Student: What is the target, and where does the binder sit?

Tutor: It is a site-specific integrase from Hyphomicrobiales, possibly just one domain of it. The site spans several helices and adjoining loops, with a group of arginines beside a patch of small, uncharged residues.

Student: Here is the target: MAPERFIIAVPSEEDDPDAPLLASFSDYLHRVRGLEPNTREGVLLGGRRFLDWFRHDHPDQDLEALTAEQVLAAVEHRLSLSATSGSRTAATSHIRTFLRFLYWAGRHHQDLARIVPRTP

And here is the starting minibinder, 77 residues long: MRISREEARRRIKELIAEFVRIALEGRLSPEEIYAAFRRRAAEIIRAAMPDLSDDQVDLKADEALDDLIEAYRRARQ

Co-folded model of the target and the binder:
């Protein structure tokens, strides 16, 4: 019996407290940003990964209380997992887009996307 | 027709200035401005980086759109 090694693919959407937020994020990417479907899929996964990291490292903290130091830590963490320059560029872009969404949606009081480094 | 990345940055900056003026005129909806800007930015990005996939171009054009939004916000002050 081979285990299903989908560590990232957690099975319970019914128990996912972030599902409503990610649905709103998906709508934002489509309606507000106008991203193409495949691009939205990747950006949405990046937002999920940010949330999973945040909930793991700061399980009792609300997203509204997210700090710049925590954002930079999230960026560093994502970059440490990214083997190529292309995946690193995508990771910072995904985090930046999610943070912009939190500000746009009123889920955070600051536009923290501005502190995320851009690749050249 | 390839252009350098430096030339592309210059053209994107000019495009942003153009679209800030268009936005300030108030003739187009935000949706019309964003769609037109993304199309023009994507053309420039492809000219500088022809080997990027469509998804990579889309993401870079979206980053340029962020610069437009910021520039527009500043211009309205």
């Amino acid at each position: 019996m081979a285990p299903e090694r989908f560590i990232i693919a957690v099975p319970s959407e019914e128990d996912d407290p972030d599902a409503p937020l990610l649905a709103s994020f998906s709508d934002y990417l489509h309606r507000v940003r106008g991203l193409e479907p495949n691009t939205r899929e990747g950006v949405l996964l990046g937002g999920r990964r940010f949330l999973d990291w945040f909930r793991h490292d700061h399980p009792d903290q609300d997203l509204e209380a997210l700090t710049a130091e925590q954002v930079l830590a999230a960026v560093e963490h994502r970059l440490s997992l990214s083997a190529t320059s292309g995946s690193r560029t995508a990771a910072t872009s995904h985090i930046r887009t999610f943070l912009r969404f939190l500000y746009w949606a009123g889920r955070h009081h600051q536009d923290l996307a501005r502190i995320v480094p851009r690749t050249p | 027709m390839r252009i350098s990345r430096e030339e592309a940055r210059r053209r994107i900056k000019e495009l942003i200035a153009e679209f800030v003026r268009i936005a300030l005129e108030g003739r187009l909806s935000p949706e019309e401005i964003y769609a037109a800007f993304r199309r023009r930015a994507a053309e420039i990005i492809r000219a500088a980086m022809p080997d990027l996939s469509d998804d990579q171009v889309d993401l870079k054009a979206d980053e340029a759109l962020d610069d437009l939004i910021e520039a527009y916000r500043r211009a309205r002050q």

How do they meet?

Tutor: Mostly through the binder's third helix, whose acidic side chains face target arginines including Arg33, Arg96, Arg100 and Arg118. All structures and binding effects here are computed predictions, not measurements. Each trial is compared with the reference, the best design so far.

Student: The first replacement is Asp58Gly. In helix 3, the aspartate hydrogen-bonds to target Thr39 and the backbone of Glu36.

Tutor: It is predicted to impair binding severely, and no reliable pose emerges. Glycine cannot make those side-chain bonds and may also loosen the helix.

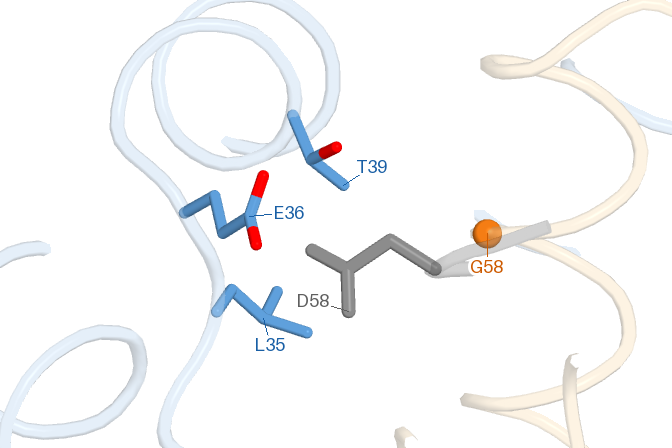
Asp58Gly near target Leu35, Glu36 and Thr39, with the old side chain gray, the new orange and target residues blue. In every panel, a dashed line is a polar contact in that particular model; only those that persist from model to model count as bonds in the text.

Student: What about Glu63Lys? This helix 3 glutamate forms a salt bridge with target Arg96 and a hydrogen bond with Ser93.

Tutor: The variant is predicted to bind far more weakly and cannot be placed with confidence. A positive charge facing Arg96 probably turns attraction into repulsion.

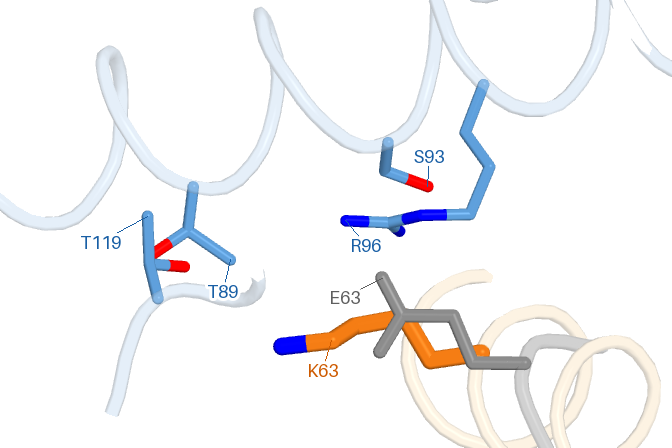
Glu63Lys beside target Ser93 and Arg96.

Student: Tyr34Glu changes a helix 2 residue that only grazes target Val32.

Tutor: It underperforms in silico, with no dependable pose. So light a contact explains little, though a charge may be unwelcome beside valine.

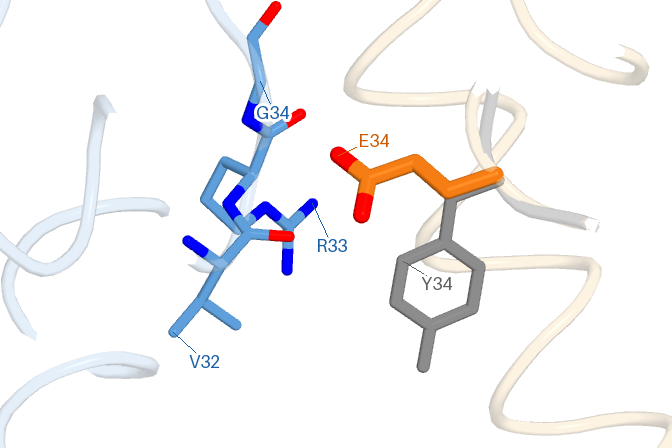
Tyr34Glu, laid onto the earlier design's pose, near target Val32, Arg33 and Gly34.

Student: And Arg38Ala? From helix 2, this arginine hydrogen-bonds to the backbone of target Arg33.

Tutor: That is predicted to be damaging. The binder's placement becomes uncertain, plausibly because alanine cannot reach the target backbone or bond to it.

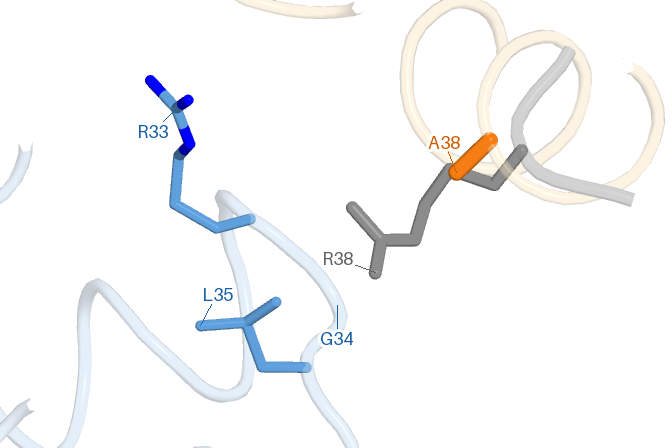
Arg38Ala beside target Arg33, Gly34 and Leu35.

Student: Next is Gln56Leu in helix 3, where the glutamine has no lasting target contact.

Tutor: This variant is predicted to bind far more tightly and becomes the reference. Leucine nestles against target Gly86, Thr89 and Ala90, whose small size probably leaves room to bury a nonpolar group. Binder Arg38 also gains contact with target Leu35, and binder Lys60 bonds to the backbone of target Pro120.

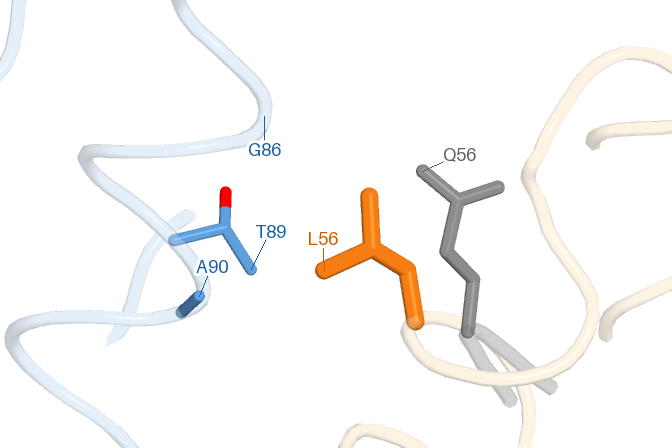
Gln56Leu with target Gly86, Thr89 and Ala90.

Student: Lys60Arg alters that helix 3 lysine, which hydrogen-bonds to target Thr119 as well as Pro120.

Tutor: It is predicted to be tolerated, with no clear gain, so lysine stays. Arginine keeps only the Pro120 backbone bond, suggesting that either long, positive donor can serve.

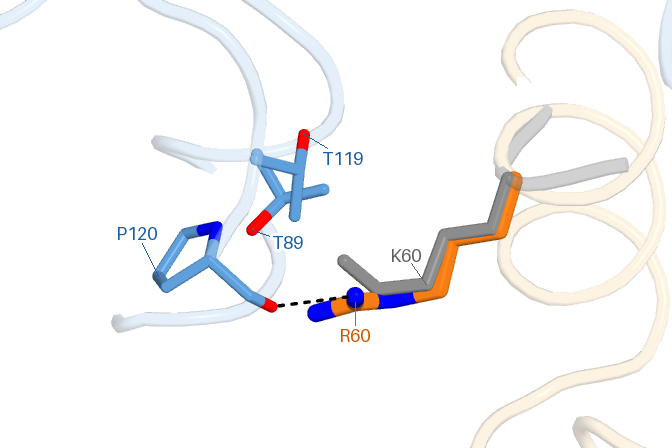
Lys60Arg near target Thr119 and Pro120.

Student: Arg5Glu reverses a charge in helix 1, where the arginine brushes target Pro120.

Tutor: Predicted binding is essentially unchanged, and the reference stands. Glutamate makes no steady contact, and the recently gained contacts of binder Arg38 and Lys60 disappear. Position 5 seems peripheral.

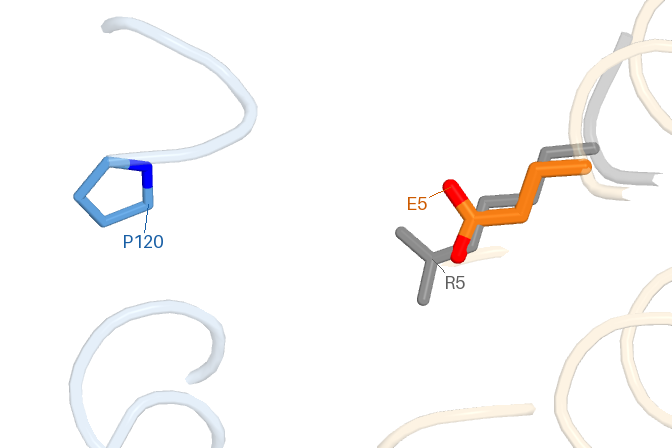
Arg5Glu near target Pro120.

Student: What does Glu63Asp do? The glutamate now lies against target Arg118, besides bonding to Ser93 and Arg96.

Tutor: It outperforms the reference in silico and is carried forward. Aspartate gives up Ser93 but keeps the Arg96 salt bridge and the Arg118 contact, while its backbone gains a hydrogen bond to Arg118. Negative charge appears to matter here, and the shorter side chain may fit more closely.

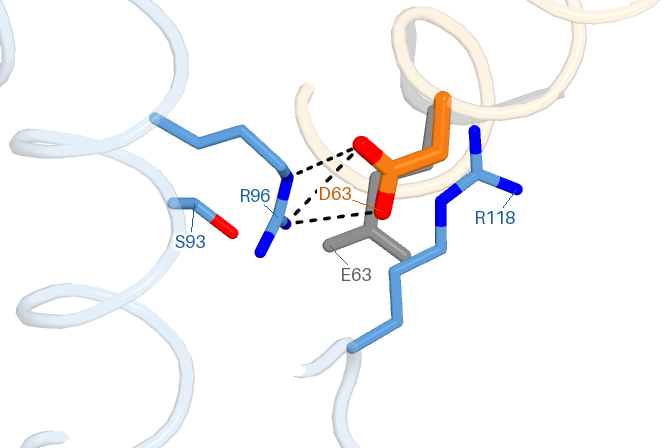
Glu63Asp among target Ser93, Arg96 and Arg118.

Student: Leu59Ile swaps isomers in helix 3. The leucine rests against target Thr39, Ala90, Ser93 and His94.

Tutor: The swap is predicted to be highly damaging. Isoleucine retains only Ala90, and the contacts of binder Lys60 and Asp63 shift too. Branching nearer the backbone probably keeps it from filling the same space.

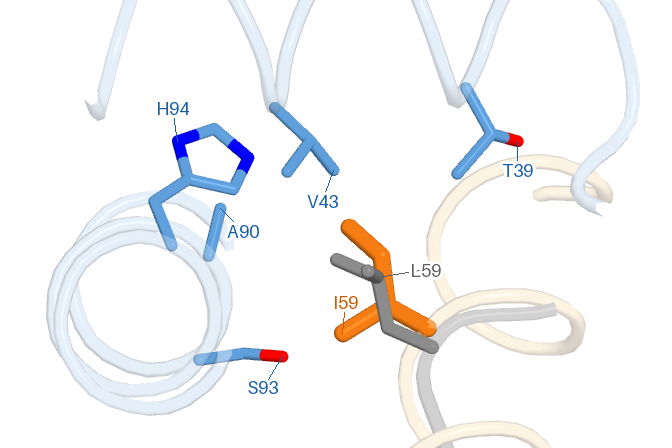
Leu59Ile with target Thr39, Ala90, Ser93 and His94.

Student: And Lys60Tyr? In this reference, the lysine bonds to the backbones of target Thr119 and Pro120.

Tutor: It is predicted to impair binding. Tyrosine leans on target Thr89 instead. Unlike lysine or arginine, it makes no bond to the end of the target chain, which likely explains the cost.

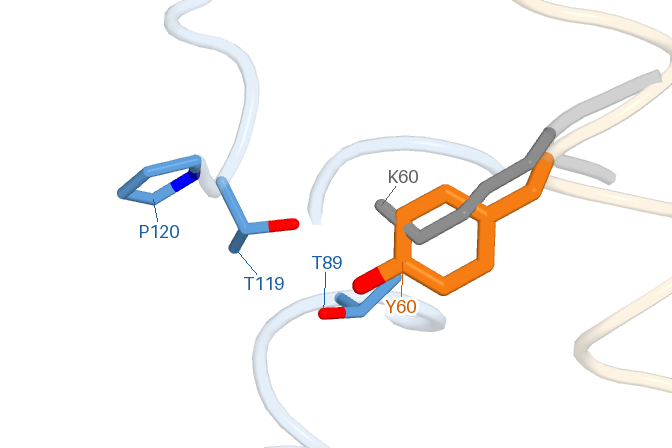
Lys60Tyr near target Thr89, Thr119 and Pro120.

Student: Asp62Glu lengthens a helix 3 residue that touches target Leu35 and holds Arg33 through a salt bridge and a backbone hydrogen bond.

Tutor: It underperforms badly in silico. Glutamate keeps those contacts, but binder Arg38 loses its packing against target Gly34, and binder Asp58 loses its hold on target Glu36. The extra length may push these neighbors off the target loop.

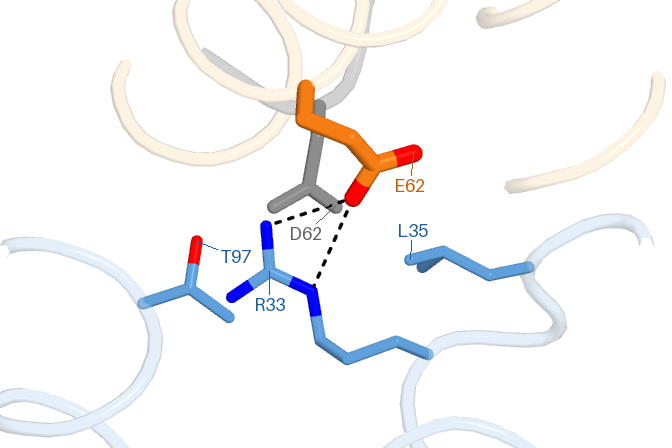
Asp62Glu beside target Arg33, Leu35 and Thr97.

Student: Asp58Glu makes the same change where aspartate touches and hydrogen-bonds to target Glu36 and Thr39.

Tutor: This variant is predicted to bind more weakly. The hydrogen bonds survive and contact with target Leu35 appears, but the longer acid lies close to the negative charge of Glu36. Repulsion is a likely cause, alongside shifted packing at binder Tyr34 and Leu59.

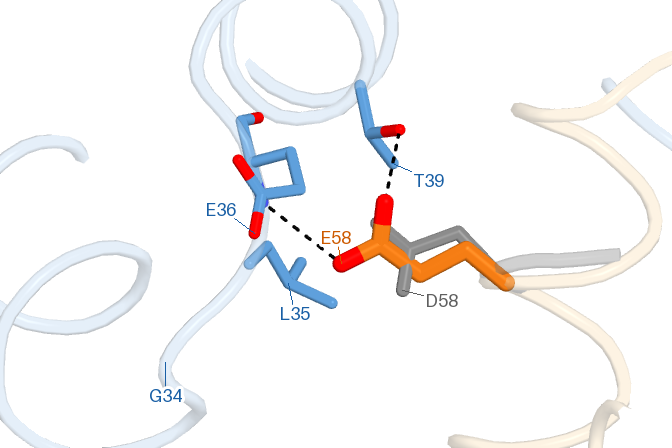
Asp58Glu with target Leu35, Glu36 and Thr39.

Student: How about Asp67Ala? Further along helix 3, this aspartate pairs with target Arg118.

Tutor: It is predicted to impair binding greatly. Alanine has no stable contact, and helix 2 loses packing against target Val32 and Gly34. The salt bridge may help seat the whole binder.

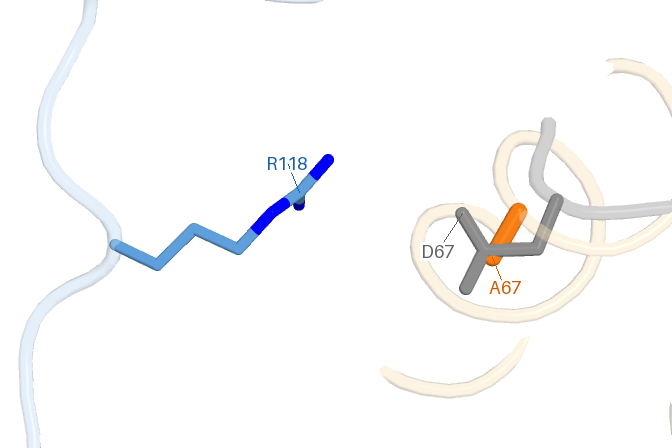
Asp67Ala opposite target Arg118.

Student: Then comes Arg38Asn. The arginine now bonds to the backbones of target Arg33 and Gly34 and lies along Gly34 and Leu35.

Tutor: Asparagine underperforms in silico. It only skims Arg33, and binder Asp58 loses its grip on target Glu36. Taken with the alanine result, this suggests that the position needs reach as well as polarity.

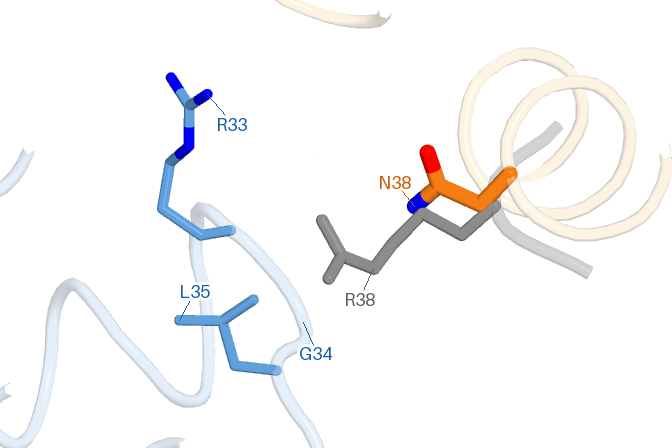
Arg38Asn near target Arg33, Gly34 and Leu35.

Student: Leu59Glu puts an acid where leucine meets target Thr39, Ala90, Ser93 and His94.

Tutor: That design is predicted to bind much more weakly, and its pose is unresolved. Burying a charge in place of a fitted nonpolar group is probably costly.

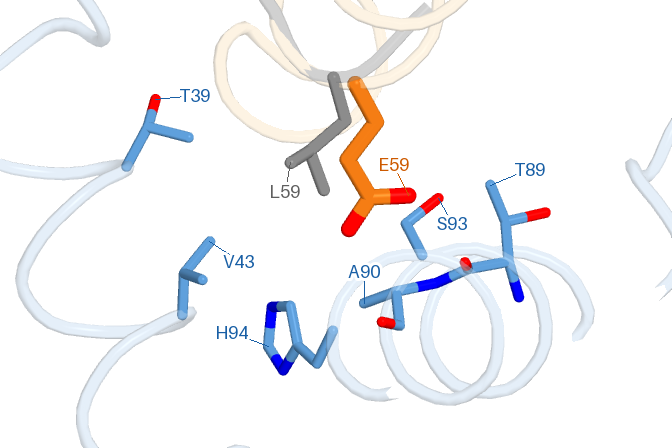
Leu59Glu, laid onto the earlier design's pose, among target Thr39, Ala90, Ser93 and His94.

Student: Met49Arg falls in the loop before helix 3, where methionine makes faint contact with target Pro120.

Tutor: It is predicted to be advantageous and joins the reference. Arginine hydrogen-bonds to the Pro120 backbone, which methionine's side chain cannot do, and so probably helps secure that edge of the interface.

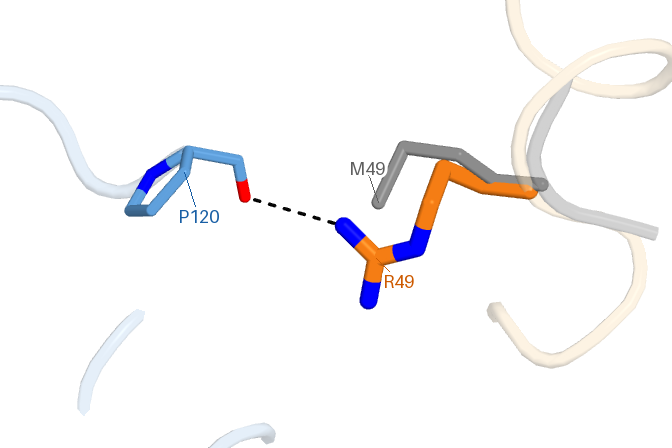
Met49Arg beside target Pro120.

Student: What of Tyr34Thr? The tyrosine is only lightly in touch with target Val32.

Tutor: The variant is predicted to bind more tightly and becomes the reference. Threonine just brushes target Val32 and Arg33. Binder Leu65 gains contact with Arg33, while binder Asp66 loses its packing against target Arg100. A small, neutral residue may let the helices settle in a way glutamate does not, though its own contacts hardly explain the gain.

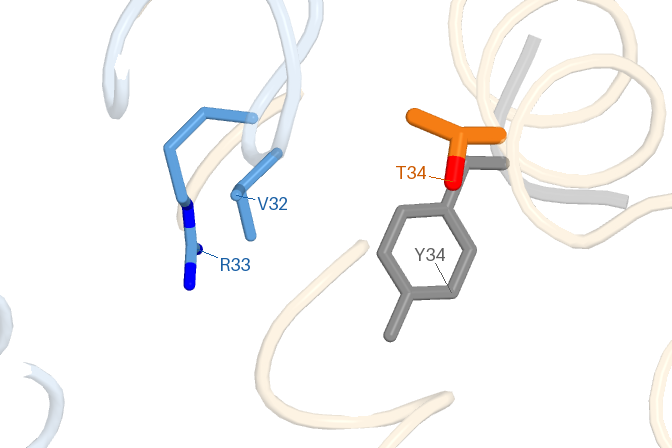
Tyr34Thr near target Val32 and Arg33.

Student: Asp66Asn changes a helix 3 residue that forms salt bridges with target Arg33 and Arg100.

Tutor: It is predicted to be very damaging. Asparagine hydrogen-bonds to Arg33 and touches Arg100, but the salt bridges vanish, and binder Asp62, Asp63 and Leu65 lose contacts as well. Since the shape is so similar, charge is probably what counts.

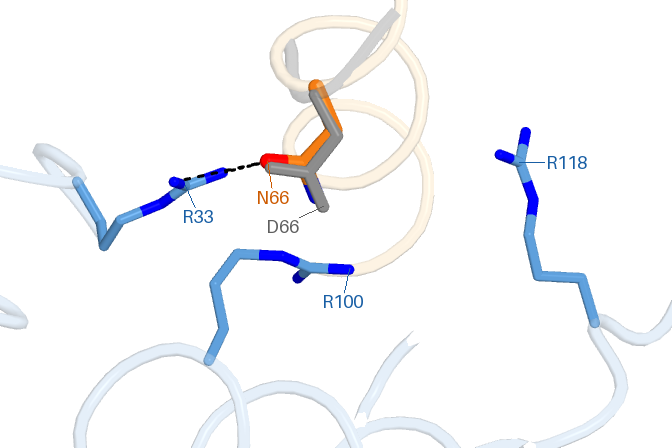
Asp66Asn with target Arg33, Arg100 and Arg118.

Student: And Asp55Tyr? Near the start of helix 3, the aspartate touches target Asn38 and hydrogen-bonds to Thr39.

Tutor: It is predicted to be tolerated without clear benefit, so aspartate remains. Tyrosine spreads over target Asn38, Thr39 and Gly42 and bonds to His94. These gains may simply offset the lost Thr39 hydrogen bond.

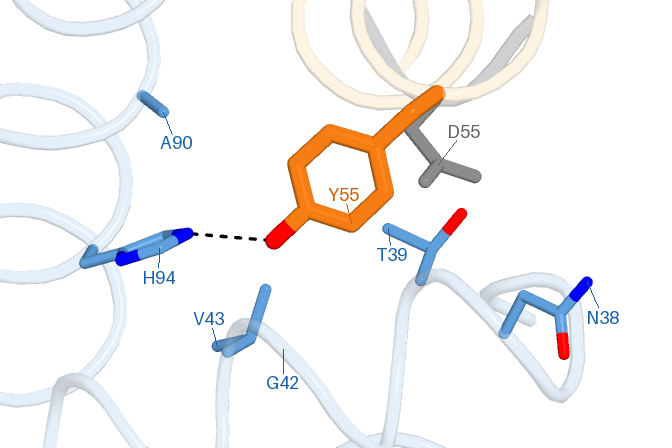
Asp55Tyr among target Asn38, Thr39, Gly42 and His94.

Student: Which design is best overall?

Tutor: The one carrying Tyr34Thr + Met49Arg + Gln56Leu + Glu63Asp. It is predicted to bind far more tightly than the starting design, with a confidently modeled interface. Its sequence is: MRISREEARRRIKELIAEFVRIALEGRLSPEEITAAFRRRAAEIIRAARPDLSDDLVDLKADDALDDLIEAYRRARQ

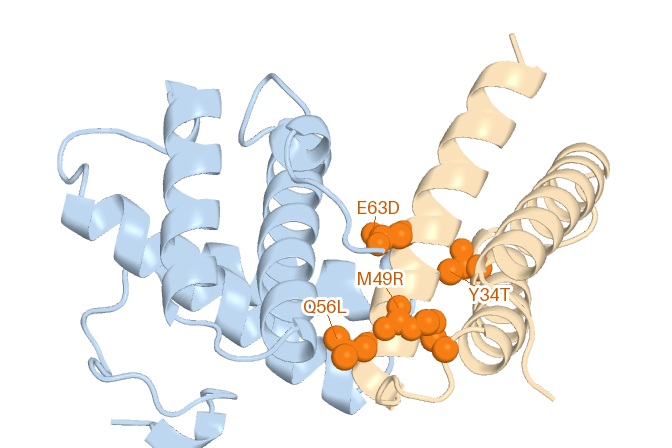
The whole final complex, with the target pale blue, the binder pale orange and side chains that differ from the start as orange spheres.

Student: So what does this target want from a binder?

Tutor: The predictions favor a helix that combines fitted nonpolar residues with short acids. Binder Leu56 covers the patch around target Ala90, and Leu59 fits between target Thr39 and His94. Aspartates at binder positions 62, 63, 66 and 67 meet the target's arginines, while Asp58 holds target Thr39 and the Glu36 backbone.

Around that core, they favor long hydrogen-bond donors that reach the target backbone, as binder Arg38, Arg49 and Lys60 do, and a small, neutral threonine at 34. Positions 5 and 55 appear more forgiving.

They disfavor lengthening the acids at 58, 62 or 63, removing or reversing the charge at 63, 66 or 67, and shortening Arg38. Glycine at 58, isoleucine at 59, tyrosine at 60 and glutamate at 34 or 59 are also predicted to weaken binding. At the center of this site, length and branching appear to matter as much as chemical class.